Mutating a minibinder against a Streptomyces tail terminator

The target is a tail terminator from Streptomyces.

Target sequence: MWPDIELAVMKGMRTHLAGVRVTDEVPPKVETLVPVVVVQVAGGADSHTSDTATIDVEAFAADRAAMWQLAERARQAVHALAASVAGEVVIDTVDTLQRPVPIPYGNPAVRRAIATYTLTTRASTRA

Starting binder: DSQLDRELDQLLRETEQILRQGARQFRRVFRQIRRQLQQYKRQARREPRRARQLFRQARRRYLRLKRLSQQYLQYVRQQ

Structure prediction before any mutation:
């Protein structure tokens, strides 16, 4: 169940982010692959019946304007997962824990924004 | 046990310091980390092995977010 939350979120975000590569780690040479959204589960989930998951989302783009646009698209995509089913995971609520903030990646050819979201989830299997 | 409890106390103190003096944009995420650490500190008495595993995950996340928050503050200052 816990690994499925990350995959469920990635699948849902791919549905809402046409033309954007969605990955679970920063790919090599990310500056050549932008736009890229990286999704990682950042702790919190202990139960299959009702749980809180935290996900970190990084938006990588070629310039500052594209970065802010991608970060907002990613935020909207995560929030669109509320009240949805992805695989064996039911996502009940989504909250923004940290709005997107610009944080340099170290490679000046790319711009990065990082945000954090809290999801409440349950297993979709019959109780 | 006592080592895990001391490590939890130390990270809680560091988290409190960041909440008082760090970037406002990261305040909610460090509050969440504080809540998790407080929960793990209570859990360490009953399930010390599981609490240690959860603590390691929380500490890695804390260190990453601390570094990111410092990079953010440096970036804002230079703008």
């Amino acid at each position: 169940m816990w690994p499925d939350i990350e995959l469920a979120v990635m699948k849902g975000m791919r549905t809402h982010l046409a033309g954007v590569r969605v990955t679970d780690e920063v790919p090599p040479k990310v500056e050549t692959l932008v736009p890229v959204v990286v999704v990682q589960v950042a702790g919190g989930a202990d139960s299959h019946t009702s749980d809180t998951a935290t996900i970190d989302v990084e938006a990588f783009a070629a310039d500052r304007a594209a970065m802010w646009q991608l970060a907002e698209r990613a935020r909207q995509a995560v929030h669109a997962l509320a009240a949805s089913v992805a695989g064996e995971v039911v996502i009940d609520t989504v909250d923004t824990l940290q709005r997107p903030v610009p944080i340099p990646y170290g490679n000046p050819a790319v711009r990065r924004a990082i945000a954090t979201y809290t999801l409440t989830t349950r297993a979709s299997t019959r109780a | 046990d006592s080592q895990l409890d001391r490590e939890l106390d130390q990270l809680l103190r560091e988290t409190e310091q960041i909440l008082r003096q760090g970037a406002r944009q990261f305040r909610r995420v460090f509050r969440q980390i504080r809540r998790q650490l407080q929960q793990y500190k209570r859990q360490a008495r009953r399930e010390p092995r599981r609490a240690r595993q959860l603590f390691r995950q929380a500490r890695r996340r804390y260190l990453r977010l601390k570094r990111l928050s410092q990079q953010y503050l440096q970036y804002v200052r230079q703008q």

All structures and binding effects here are computed, so experiments might show something different.

Problem: The starting binder is the first template, the best design so far. Its Tyr40 (helix 2) has no steady partner, while Tyr75 (helix 3) rests on target Pro102 and Pro104. If Tyr40→Leu and Tyr75→Gln were made, would you predict a stronger or weaker binder?

Solution: Predicted weaker. Gln75 keeps only Pro104, and binder Tyr72 loses target Ile103. An aromatic ring probably covers this nonpolar patch better than an amide.

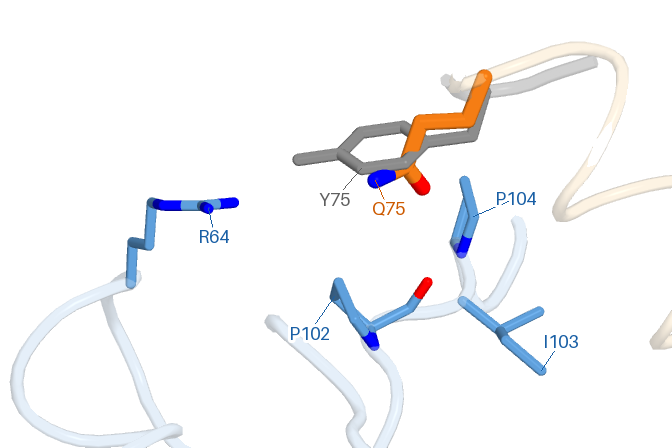
Tyr75→Gln, old side chain gray and new orange, with target Arg64, Pro102, Ile103 and Pro104 in blue. Only one of the repeated predictions is pictured each time, with dashes for its possible hydrogen bonds; the text follows the consensus of the predictions, so the two can differ.

Problem: In binder helix 3, Leu68 touches target Ile103 and Ile114, and Gln71 touches Ile103. How would you evaluate the effect of Leu68→Ile and Gln71→Glu on predicted affinity?

Solution: Predicted affinity decreases. Ile68 keeps both partners and Glu71 forms a salt bridge with target Arg112, but binder Phe26 and Tyr72 leave target Val101. The lost packing may outweigh the new charge pair.

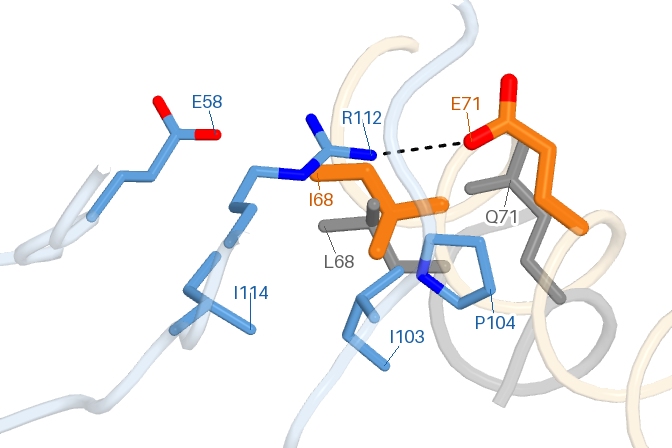
Leu68→Ile and Gln71→Glu with target Ile103, Arg112 and Ile114.

Problem: In binder helix 2, Gln25 meets target Val101, and Phe26 meets Gln98 and Val101. How would you summarise the modelled consequence of Gln25→Lys and Phe26→Gln?

Solution: Greatly reduced modelled binding. The mutant cannot be placed reliably; losing the hydrophobic ring is one plausible cause.

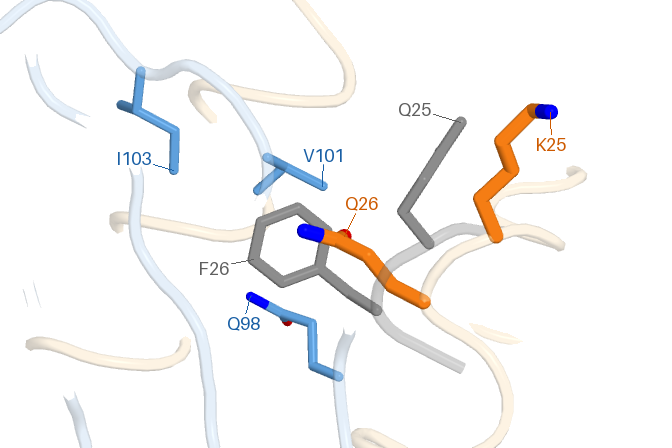
Gln25→Lys and Phe26→Gln overlaid on the template's pose, with target Gln98, Val101 and Ile103.

Problem: Binder Gln25 touches target Val101, while Gln57 (helix 3) lacks a steady partner. With Gln25→Pro and Gln57→Arg, is predicted binding tightened or loosened?

Solution: Tightened, by the prediction, and this mutant becomes the template. Pro25 keeps Val101, and Arg57 pairs with target Glu6. Binder Arg64 and Gln71 gain hydrogen bonds to target Gln40 and Arg112, respectively. These polar links may help, though neither mutation can be credited alone.

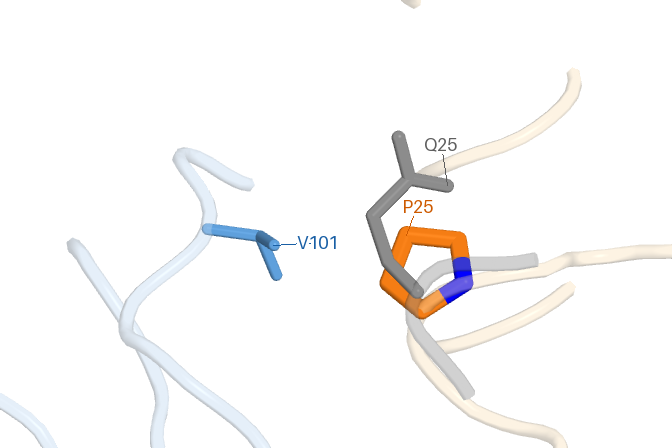
Gln25→Pro beside target Val101.

Problem: Binder Tyr40 grazes target Gly43, while Arg61 (helix 3) lies against target Thr54 and forms a salt bridge with Asp56. Is the Tyr40→Arg, Arg61→Tyr mutant predicted to bind more strongly?

Solution: No, it is predicted to bind far more weakly, with no dependable placement. Tyrosine cannot replace the positive charge facing Asp56, which may contribute.

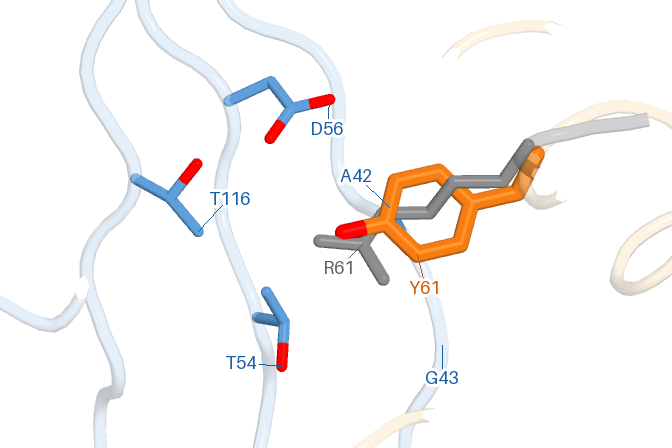
Arg61→Tyr near target Thr54 and Asp56.

Problem: Binder Phe26 contacts target Gln98, Val101 and Ile103, and binder Gln71 hydrogen-bonds to target Arg112. If Phe26→Met and Gln71→Gly were made, would you expect a stronger or weaker binder?

Solution: Expected to be much weaker, with an uncertain bound position. Methionine lacks the broad ring, while glycine removes the hydrogen-bonding side chain and may destabilise the helix.

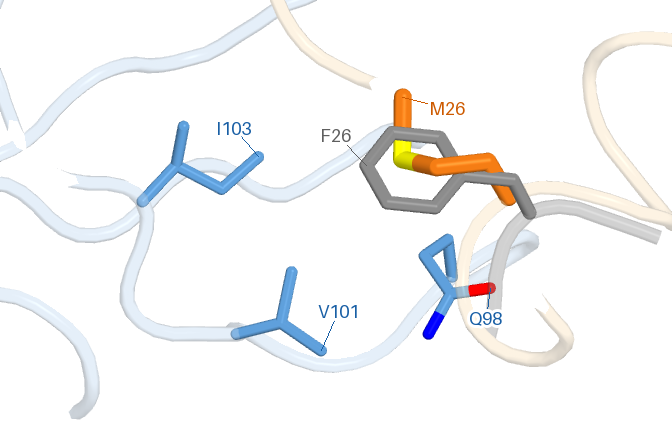
Phe26→Met with target Gln98, Val101 and Ile103.

Problem: Binder Phe26 covers that same patch, while Arg28 (helix 2) touches target Leu97 and hydrogen-bonds to the Thr96 backbone. What do Phe26→Ile and Arg28→His do to computed affinity?

Solution: Computed affinity decreases sharply. Ile26 retains only Ile103, His28 retains only Leu97, and binder Val29 loses target Leu97 and Thr116. Isoleucine seems too short to span the patch.

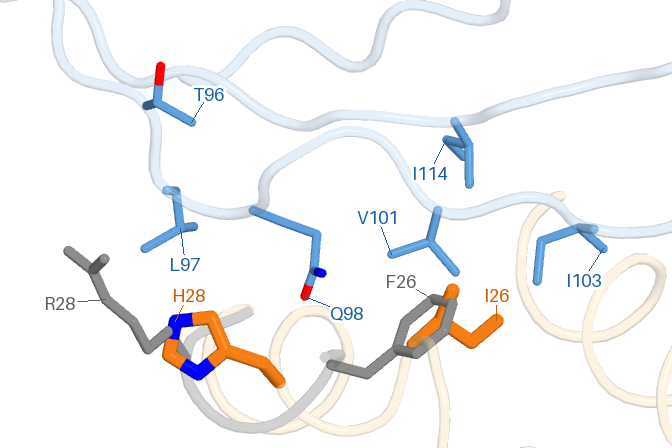
Phe26→Ile and Arg28→His with target Thr96, Leu97, Val101 and Ile103.

Problem: Binder Arg28 holds target Thr96 and Leu97, while Gln36 (helix 2) skims target Gly43, Gly44 and Thr54. In summary, what is predicted for Arg28→Met with Gln36→Asn?

Solution: Reduced predicted binding. Met28 keeps Leu97, and Asn36 brushes only Gly43. Methionine's side chain cannot donate the hydrogen bond to Thr96, and apparently nothing here compensates.

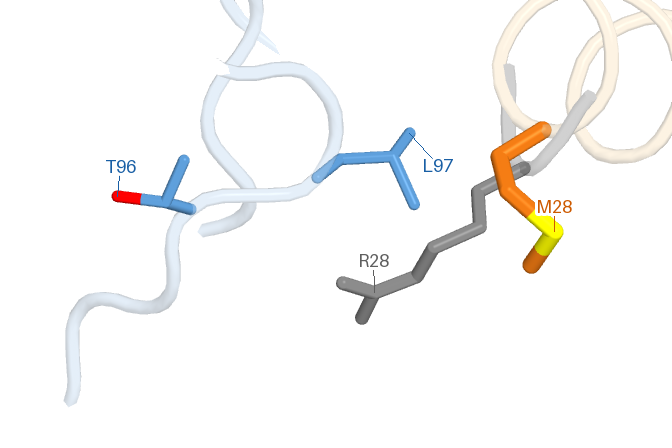
Arg28→Met beside target Thr96 and Leu97.

Problem: Like Arg28, binder Gln32 (helix 2) touches target Leu97, and it also hydrogen-bonds to target Thr54. With Arg28→Gly and Gln32→Val, is modelled binding tightened or loosened?

Solution: Loosened, as modelled. Gly28 hardly reaches Leu97, while Val32 keeps that contact but loses the Thr54 bond. Binder Arg61 now bonds to Thr54, seemingly without making up the loss.

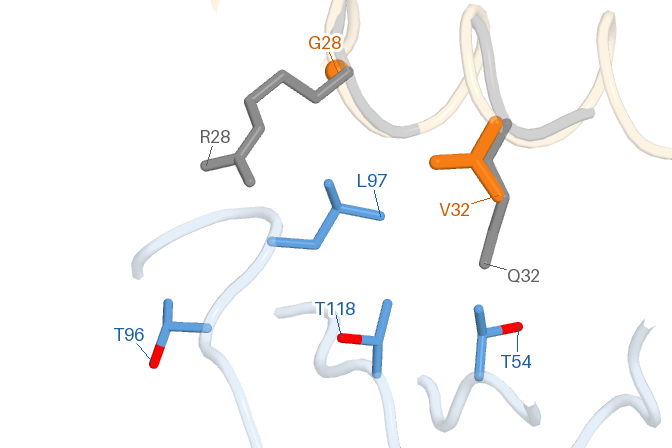
Arg28→Gly and Gln32→Val with target Thr54, Thr96 and Leu97.

Problem: Binder Arg28 engages target Thr96 and Leu97, and binder Tyr75 lies on target Pro104. How would you summarise the predicted consequence of Arg28→Pro and Tyr75→Trp?

Solution: Enhanced predicted binding, so both enter the template. Pro28 keeps Leu97, Trp75 keeps Pro104, and binder Phe26 trades target Gln98 for Ile114. Better nonpolar fit may offset losing the Thr96 bond and binder Arg64's salt bridge to target Glu58.

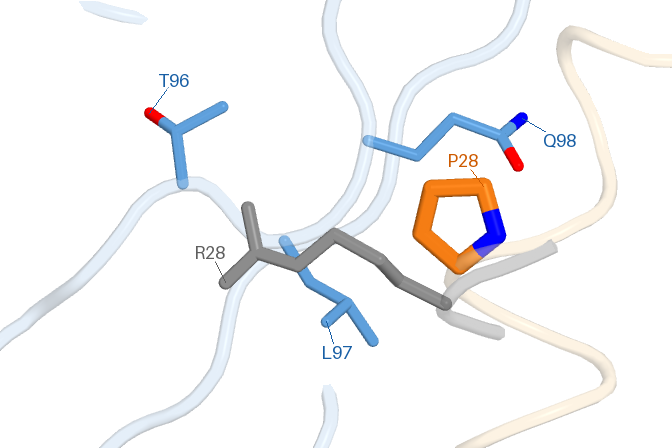
Arg28→Pro near target Thr96, Leu97 and Gln98.

Problem: Binder Pro25 sits on target Val101, while binder Gln32 bonds to target Thr54 and touches Leu97. Is the Pro25→Gln, Gln32→His mutant predicted to bind more strongly?

Solution: No, far weaker binding is predicted. Gln25 keeps Val101 and His32 touches both partners, but the hydrogen bond disappears and binder Pro28 leaves Leu97. Histidine's ring may be poorly placed to replace the flexible amide.

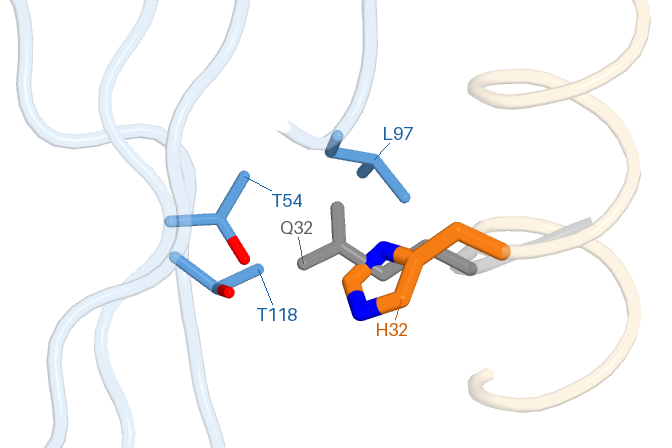
Gln32→His with target Thr54, Leu97 and Thr118.

Problem: Binder Pro28 touches target Leu97, and binder Arg57 now rests against target Trp2. If Pro28→Arg and Arg57→Gln were made, would you predict a stronger or weaker binder?

Solution: Predicted weaker. Arg28 keeps Leu97 without regaining the Thr96 bond, Gln57 merely grazes target Gly43, and binder Phe26 loses target Ile114. Reduced packing from either reversal could be responsible.

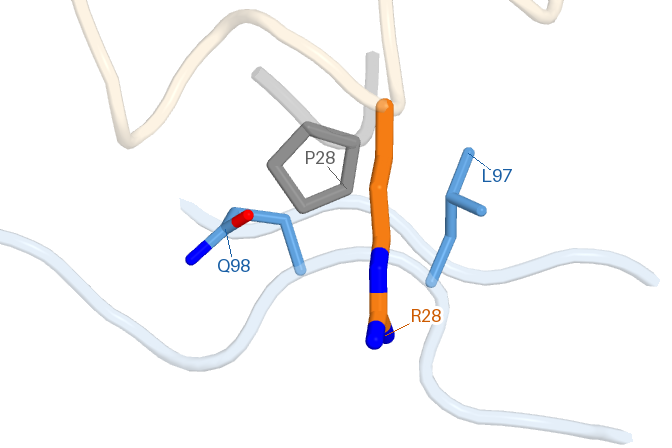
Pro28→Arg beside target Leu97 and Gln98.

Problem: In binder helix 3, Arg50 pairs with target Asp46, while Arg64 pairs with target Asp56 and hydrogen-bonds to Gln40, lying against both. How do you evaluate the effect of Arg50→Ala and Arg64→Lys on computed affinity?

Solution: Computed affinity decreases. Ala50 has no lasting contact, and Lys64 keeps the Gln40 bond but switches to target Glu58. Either the lost Asp46 bridge or lysine's poorer packing could explain it.

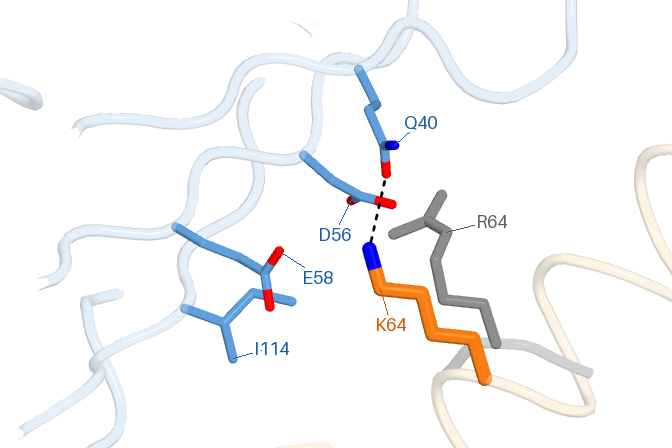
Arg64→Lys with target Gln40, Asp56 and Glu58.

Problem: Binder Val29 (helix 2) nestles against target Gln98 and Thr116, and binder Arg61 pairs with target Asp56. What, in brief, is the modelled consequence of Val29→Ile and Arg61→Val?

Solution: Greatly reduced modelled binding, without a trustworthy complex. Removing the charge at 61 is again a suspect, although the larger Ile29 might also crowd its site.

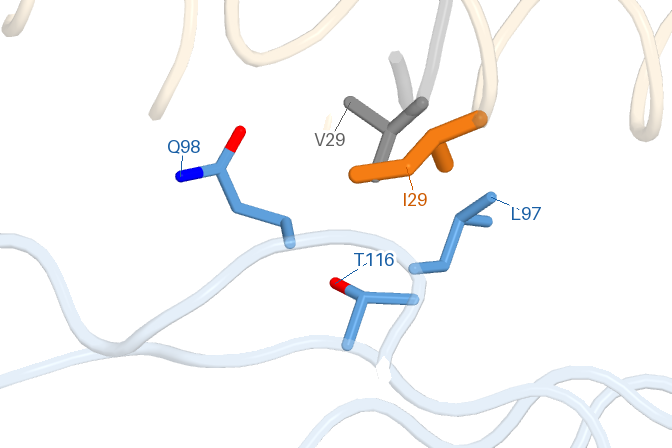
Val29→Ile near target Leu97, Gln98 and Thr116.

Problem: In binder helix 3, Leu54 brushes target Gly44, and Leu68 touches target Ile103. With Leu54→Ile and Leu68→Ile, is predicted binding tightened or loosened?

Solution: Tightened, according to the prediction, and both join the template. Ile54 makes no steady contact, while Ile68 reaches target Ile114 as well as Ile103, perhaps fitting this hydrophobic pair better. That hints that Glu71 was the liability in the earlier Ile68 mutant, though the templates differ.

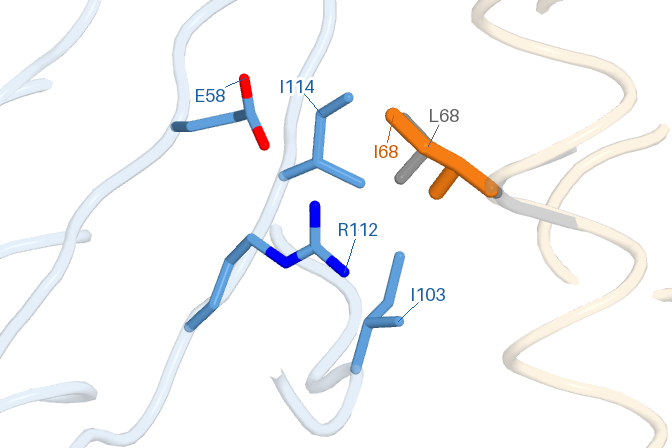
Leu68→Ile with target Ile103 and Ile114.

Problem: Binder Val29 contacts target Gln98 and Thr116, and binder Arg57 now just reaches target Val41. Is the Val29→Phe, Arg57→Gln mutant predicted to bind more strongly?

Solution: No, it is predicted to bind much more weakly. The binder shifts, putting Phe29 on target Gln98, Val101 and Ile114, and Gln57 on target Gly43. Binder Pro25 and Phe26 both lose Val101, suggesting that the bulky new ring displaces its neighbours.

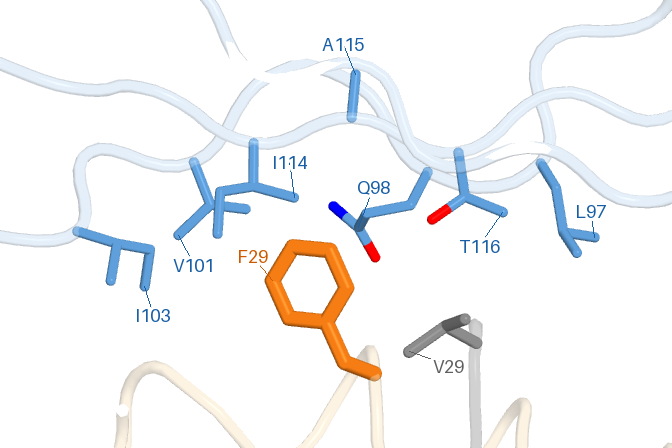
Val29→Phe with target Gln98, Val101, Ile114 and Thr116.

Problem: Binder Phe26 spans target Val101, Ile103 and Ile114, and binder Pro28 touches target Leu97. If Phe26→Trp and Pro28→Arg were made, would you expect a stronger or weaker binder?

Solution: Expected to be far weaker. Arg28 keeps Leu97, but Trp26 exchanges Val101 for target Gln98, and binder Gln32 loses its bond to target Thr54. Tryptophan may be too large to let helix 2 settle as before.

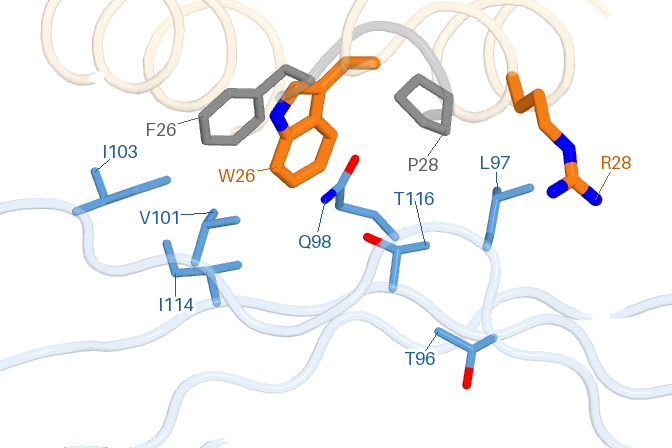
Phe26→Trp and Pro28→Arg with target Leu97, Gln98, Val101, Ile103 and Ile114.

The best design overall carries Gln25→Pro, Arg28→Pro, Leu54→Ile, Gln57→Arg, Leu68→Ile and Tyr75→Trp. It is predicted to bind far better than the starting binder, with a confidently modelled interface.

Final binder: DSQLDRELDQLLRETEQILRQGARPFRPVFRQIRRQLQQYKRQARREPRRARQIFRRARRRYLRLKRISQQYLQWVRQQ

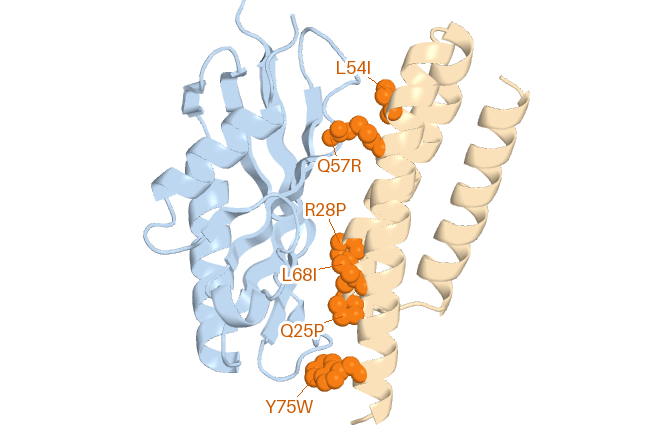
The final complex, target pale blue and binder pale orange, with mutated side chains as orange spheres.

The predictions favor closely fitted nonpolar side chains over target Val101, Ile103 and Ile114, supplied by binder Pro25, Phe26, Ile68 and Tyr72. Around them, they favor Pro28 on target Leu97, a compact Val29 against target Gln98 and Thr116, and an aromatic ring at 75 on target Pro104. Among polar contacts, they favor binder arginines at 61 and 64 facing target Asp56, and glutamines at 32 and 71 bonding to target Thr54 and Arg112, respectively.

Because the mutations came in pairs, each preference is an inference. Taken together, the predictions argue against replacing binder Phe26, enlarging Val29, removing the charge at 61, or giving up the amides at 32 and 71.